The starting design is an 89-residue minibinder that lays its first helix across the strands of large ribosomal subunit protein bL33c from Porphyra purpurea, with its second helix touching one edge of the site.

Target sequence: MAKSKGARIVITLECSNKSVDISQKRKAGVFRYTTTKNRRNTPGRIELKKFCPNCNSHCVFKEIK

Starting design: SEYDWEDRVRDMAQEFLQFAKANSKKSPFYRIRLRKFMRDEKEQFRELLAKLSEEDKRRAIEMLRRFMLDMARKKGLMSEEDVEEFFDL

Folding the sequences together gives this model.
């Protein structure tokens, strides 16, 4: 039986990488992922490493509003 | 837990698709970049698994393996051998 997921919300994760001066020119703009989380289980903002296609590397992403 | 492992596994599957959009399979650098990407992704997956019960570890591995095999077979992003190596944890 599936567990209730009533607190699930849509969030945006934004790449926090500011420096690209040594690597190849990154793709335009700041990359963002749209995902979901369980607000009840994870009330604070998320930070984690994820692949950033603009940097072509794993970078720290931070949850924004 | 803080972040539902099901959400994280789905997010990791999406990262493979973003890698494929950023890197052409025709590029001479594709295999080198894929190996680095998969190594870094494997590290993140190990960190996730370290937080899970043995039952949830098994379920997370099953779920991600299914996604990766689908991508290998249907989209050709990596070989099935690459998938096997990823799960040699």
């Amino acid at each position: 039986m599936a567990k209730s997921k009533g607190a699930r919300i849509v969030i945006t994760l934004e790449c926090s990488n500011k420096s690209v001066d040594i690597s190849q020119k990154r793709k335009a703009g700041v990359f963002r992922y749209t995902t979901t989380k369980n607000r009840r289980n994870t009330p604070g903002r998320i930070e984690l490493k994820k692949f950033c296609p603009n940097c072509n590397s794993h970078c720290v992403f931070k949850e924004i509003k | 837990s803080e972040y539902d492992w099901e959400d994280r596994v789905r997010d990791m599957a999406q990262e493979f698709l973003q890698f494929a959009k950023a890197n052409s399979k025709k590029s001479p650098f594709y295999r080198i970049r894929l190996r680095k990407f998969m190594r870094d992704e494997k590290e993140q997956f190990r960190e996730l698994l370290a937080k899970l019960s043995e039952e949830d570890k098994r379920r997370a591995i099953e779920m991600l393996r299914r996604f990766m095999l689908d991508m290998a077979r249907k989209k050709g992003l990596m070989s099935e051998e690459d998938v096997e190596e990823f799960f040699d944890l």

Acidic residues near the binder's N-terminus meet target R8, the later turns of helix 1 cover target Y33, F51 and P53, and helix 2 rests against target H58. Structures and outcomes are computed rather than measured, with binding judged by how each predicted interface scores. Each variant is built on the best design so far, called the template, and compared with it.

## A shorter acid in the loop

Binder E2 hydrogen-bonds through its backbone to target T42. What does E2D do?

The variant ranks lower than the template. The binder adopts a different pose, in which D2 has no lasting partner. Aspartate offers the same backbone, so the contacts do not explain the move.

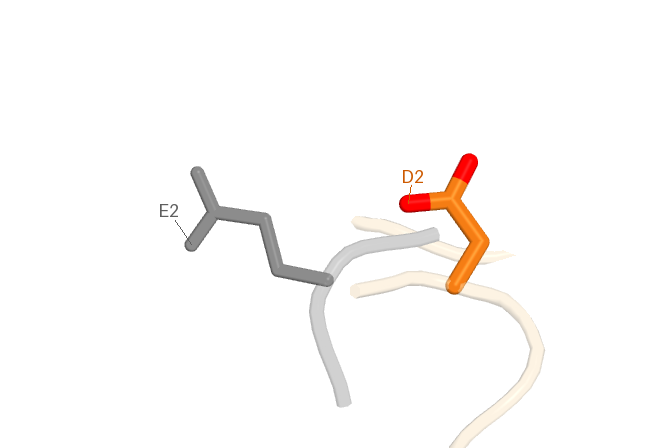
E2D with the old binder laid onto the new pose and no target residue in range; close-ups show old side chains gray, new ones orange and target residues blue. Only one of the repeated predictions is pictured each time, with dashes for its possible hydrogen bonds; the text counts only contacts that most of the models share.

## Reversing a charge

Binder R8 lies against target L48 and bonds to the backbone of target K49, but sits near the like charge of target K50. How does R8D fare?

It scores about level, and the template stays. The pose shifts and D8 makes no consistent contact, so relief from repulsion may be offset by lost packing and hydrogen bonding.

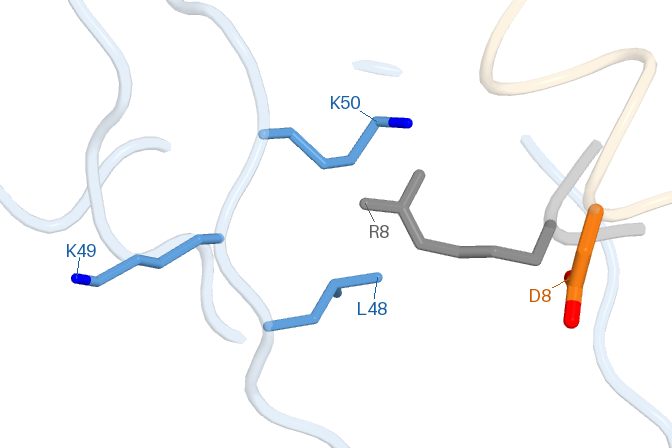
R8D beside target L48, K49 and K50.

## Alanine at position 7

Binder D7 forms a salt bridge with target R8 and a hydrogen bond to target T36. What follows from D7A?

The mutation is predicted to boost binding and enters the template. A7 only grazes those two residues. Perhaps stripping water from the aspartate costs more than its bonds repay, especially as binder D4 already pairs with the same arginine.

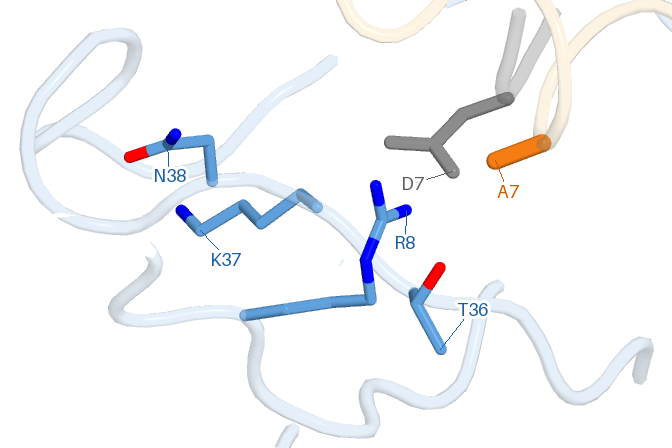
D7A near target R8, T36, K37 and N38.

## Two tyrosines and a glutamine

Binder D11 hydrogen-bonds to target T35, binder R33 brushes target N56, and binder D40 leans on target H58. Where does D11Y/R33Q/D40Y rank?

It ranks lower. Y11 spreads over target T35, I46 and L48, Q33 bonds to target N56, and Y40 covers target K49 and H58. These added contacts do not account for the decline, and no single mutation can be blamed.

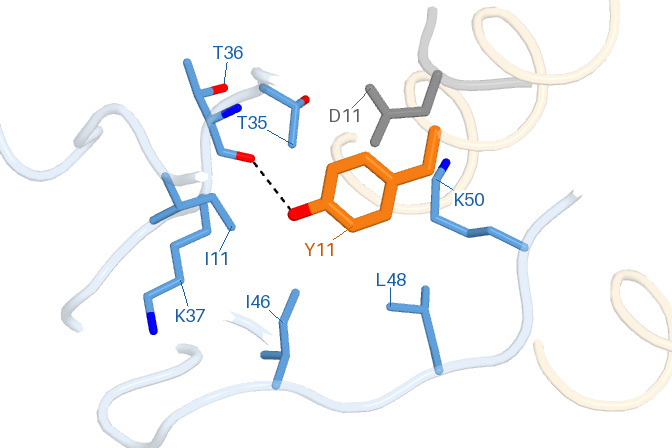
D11Y among target residues including T35, T36, I46, L48 and K50.

## Both ends of helix 1

Binder D4 pairs with target R8, binder Q18 nestles among target F31, Y33, F51 and P53, and binder N23 bonds to target N56. What happens with D4N/Q18I/N23Y?

This variant scores far below the template. Neutral N4 loses the salt bridge and I18 misses target Y33, although Y23 keeps the bond to target N56. Either loss could contribute.

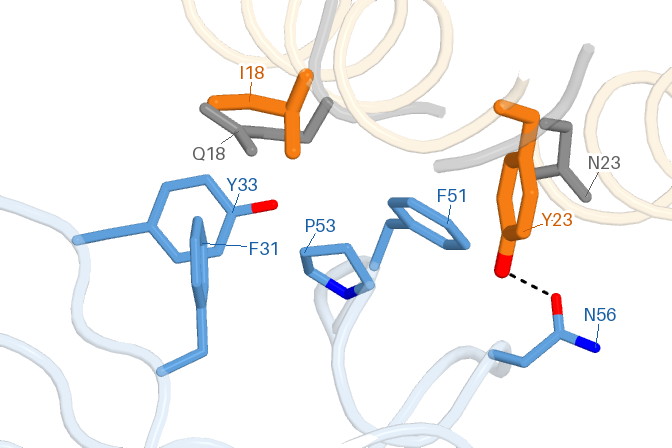
Q18I and N23Y with target F31, Y33, F51, P53 and N56.

## Redistributing charge

The template still has D4 paired with target R8, N23 bonded to target N56, and R33 just reaching that asparagine. How does D4R/N23E/R33H compare?

It is predicted to bind far worse. No reliable pose emerges, so there are no contacts to read. Repulsion between binder R4 and target R8 is plausible, but the mutation is not tested alone.

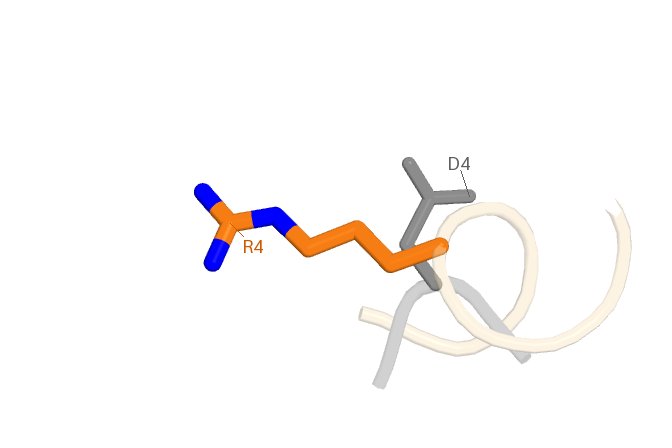
D4R with the old binder laid onto the new pose and no target residue near enough to draw.

## The first residue

Binder S1 makes only glancing contact with target N41. Does S1I matter?

It does: the mutation is predicted to diminish binding. I1 merely skims target T42, while neighbouring binder E2 picks up contacts. The cause is unclear, though isoleucine seems to find little to bury itself against.

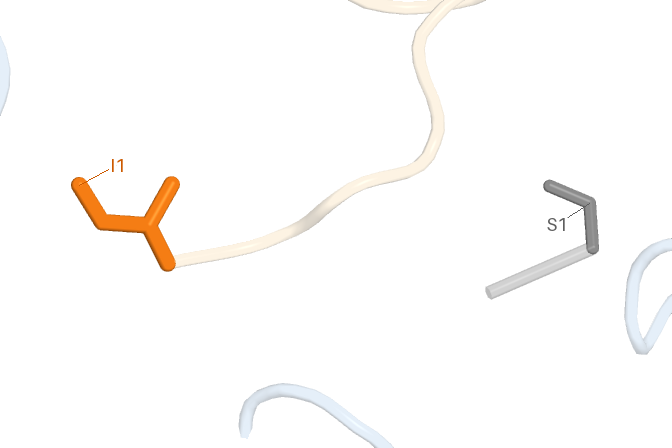
S1I with the old binder overlaid on the new pose and no target residue in range.

## Three small nonpolar side chains

Binder A22 touches target P53, while binder D40 and E41 rest on target H58, with E41 also hydrogen-bonding to it. What comes of A22V/D40A/E41V?

The ranking is essentially unchanged, and the template is kept. V22 reaches target R26, F51 and P53, and A40 stays on the histidine, but V41 nearly lets go of it. A gain at one site may cancel a loss at the other.

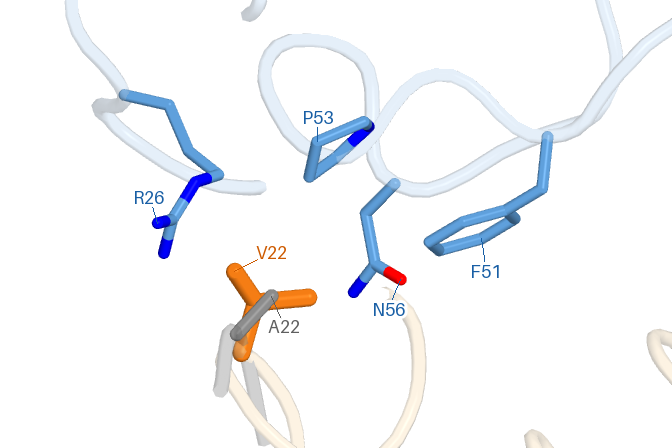
A22V beside target R26, F51, P53 and N56.

## A shorter acid in the helix

Binder E15 lies against target Y33, K50 and F51, forming a salt bridge with the lysine and a hydrogen bond to the phenylalanine's backbone. What does E15D change?

The variant ranks higher and becomes the template. D15 keeps both polar links and adds a hydrogen bond to target Y33, against which binder Q14 now settles. The shorter acid probably lets the helix fit the strands more snugly.

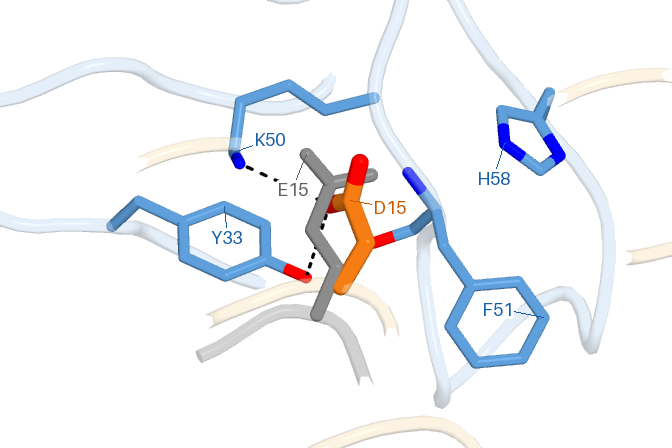
E15D with target Y33, K50, F51 and H58.

## Methionine at position 18

Binder Q18 contacts the rings of target F31, Y33, F51 and P53. How does Q18M suit that patch?

It ranks far lower. M18 holds only target F51 and P53, and binder Q14 also comes off target Y33. Methionine often suits aromatic neighbours, but covering the whole patch appears to matter more here than being hydrophobic.

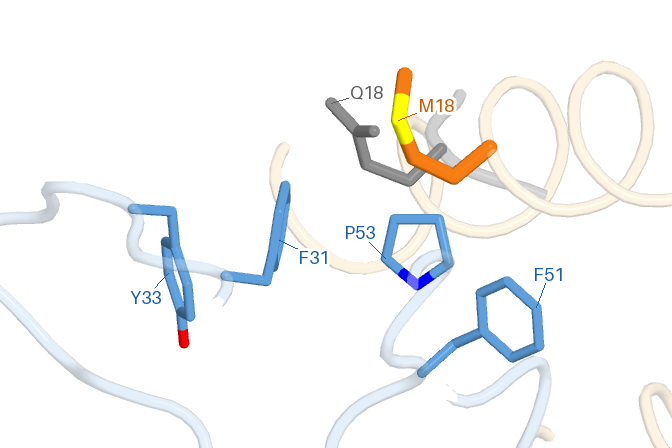
Q18M facing target F31, Y33, F51 and P53.

## Mutations in both helices

Binder D4 engages target R8 and the backbone of target N38. Binder A22 touches target P53 and bonds through its backbone to target R26, and binder Q44 lies along target K49. Where does D4E/A22V/Q44I land?

It scores above the template, and all three mutations carry forward. E4 preserves both polar contacts, V22 spans target F51 and P53, and I44 stays against target K49. Extra nonpolar packing may help, but the credit cannot be divided.

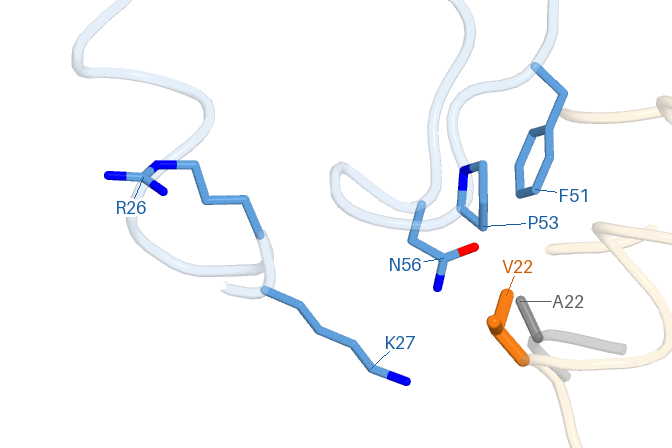
A22V near target R26, K27, F51, P53 and N56.

## Larger polar side chains

Binder A7 lightly touches target R8, T35 and T36, and binder D40 and E41 both hydrogen-bond to target H58. What is the effect of A7Q/D40Y/E41R?

The set is predicted to diminish binding. Q7 bonds to both threonines, and Y40 and R41 each engage target K49 and H58, but binder D15 loses its bond to target Y33. That loss, or the cost of burying polar groups, may outweigh the additions.

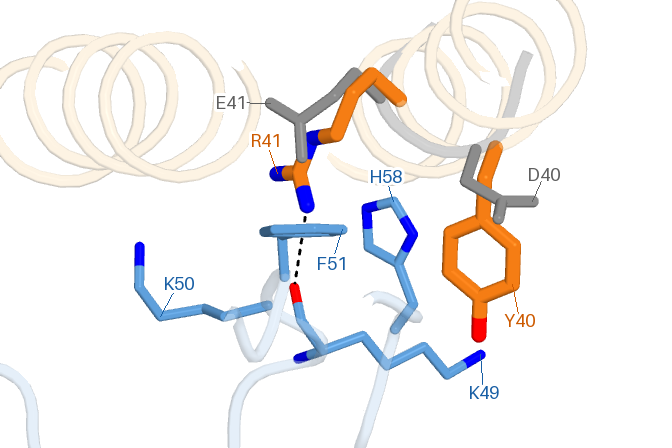
E41R and D40Y with target K49, K50, F51 and H58.

## An amide in the loop

Binder E2 now has a salt bridge and a backbone hydrogen bond to target R8, plus a bond to target T36. How does E2N score?

It comes out about even, so E2 remains. N2 keeps the backbone bond and rests against target R8, suggesting that the charge at this position is dispensable.

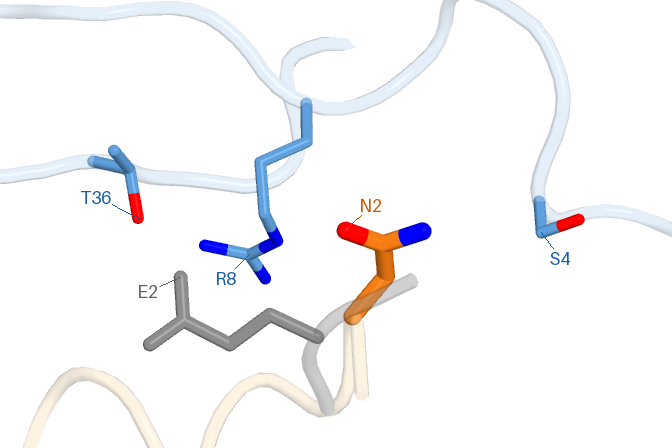
E2N beside target S4, R8 and T36.

## A ring at position 4

Binder E4 pairs with target R8 and bonds to the backbone of target N38. What does E4Y bring?

The variant is predicted to bind worse. Y4 makes neither interaction and hardly meets the arginine. This single mutation supports the inference that the position needs a carboxylate.

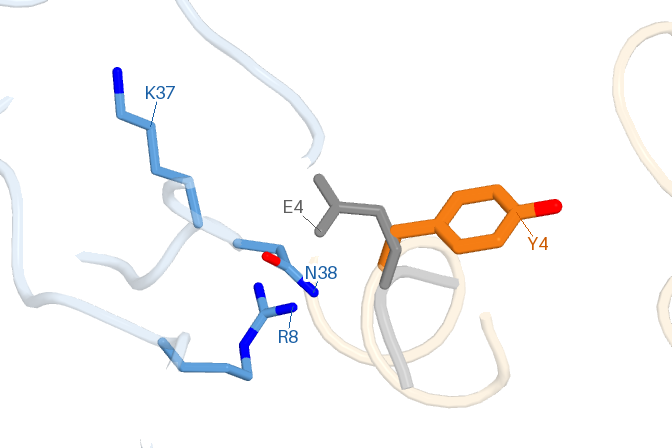
E4Y near target R8, K37 and N38.

## Position 18 in a new setting

Binder Q18 still covers target F31, Y33, F51 and P53, now with binder V22 a turn away. How does Q18M fare on this template?

It scores slightly below it. M18 retains target F31 this time but again misses target Y33, which also loses its bond to binder D15. Keeping the phenylalanine contact may explain the milder penalty.

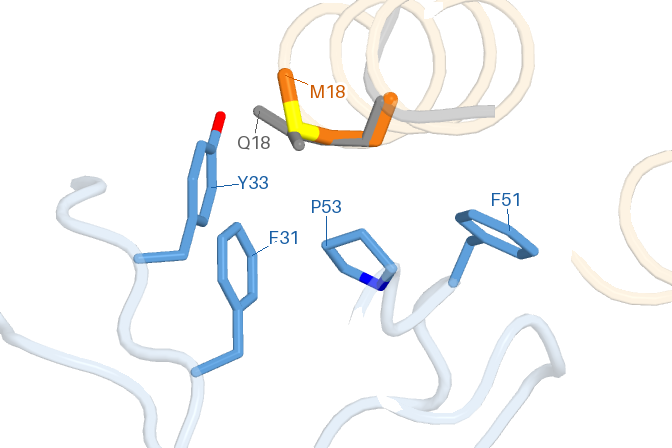
Q18M with target F31, Y33, F51 and P53.

## Positions 2, 4 and 14

Binder E2 and E4 both pair with target R8, while binder Q14 lies on target Y33 and bonds to the backbone of target T34. What results from E2Q/E4S/Q14F?

The variant ranks far lower. The pose shifts, Q2 and F14 have no stable partners, and S4 scarcely reaches the arginine. Removing both acids may release this end of the binder, though Q14F could share the blame.

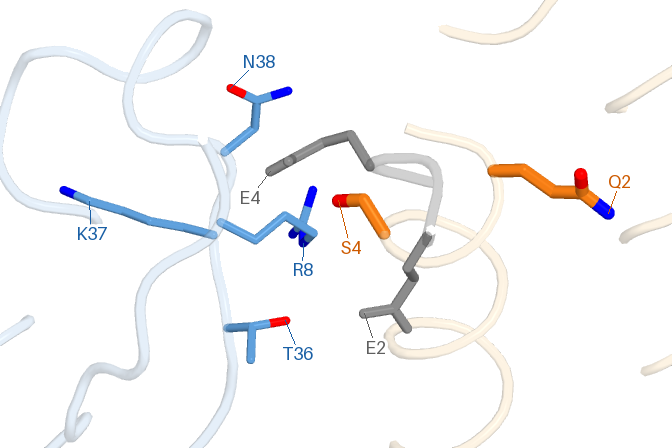
E4S and E2Q with target R8, T36, K37 and N38.

## What the target wants

The best design of the series carries D4E/D7A/E15D/A22V/Q44I and is predicted to bind far better than the start.

Its sequence: SEYEWEARVRDMAQDFLQFAKVNSKKSPFYRIRLRKFMRDEKEIFRELLAKLSEEDKRRAIEMLRRFMLDMARKKGLMSEEDVEEFFDL

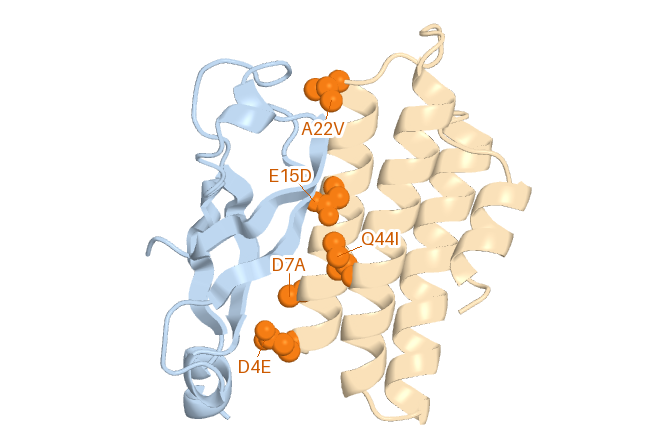
The whole final complex, with the target pale blue, the binder pale orange and side chains that differ from the start as orange spheres.

The predictions favor an interface carried mainly by helix 1. They call for an acid at binder position 4 to meet target R8, a small alanine at 7, and aspartate at 15 to link target Y33, K50 and the F51 backbone. Glutamine is preferred at 18, where it covers the target's aromatic patch with binder Q14 alongside, while binder R8 and D11 hold the strand around target T35.

Supporting contacts are less directly tested. Nonpolar binder F19, V22 and F37 surround target F51, binder D40 and E41 bond to target H58, and binder I44 lies along target K49.

The predictions disfavor removing the acid at binder position 4, putting hydrophobic residues at 18, and placing isoleucine at 1 or aspartate at 2, although asparagine at 2 is tolerated. Both combinations containing D40Y rank lower despite new contacts, so added bulk is expected to matter less than keeping target R8 paired and target Y33 engaged.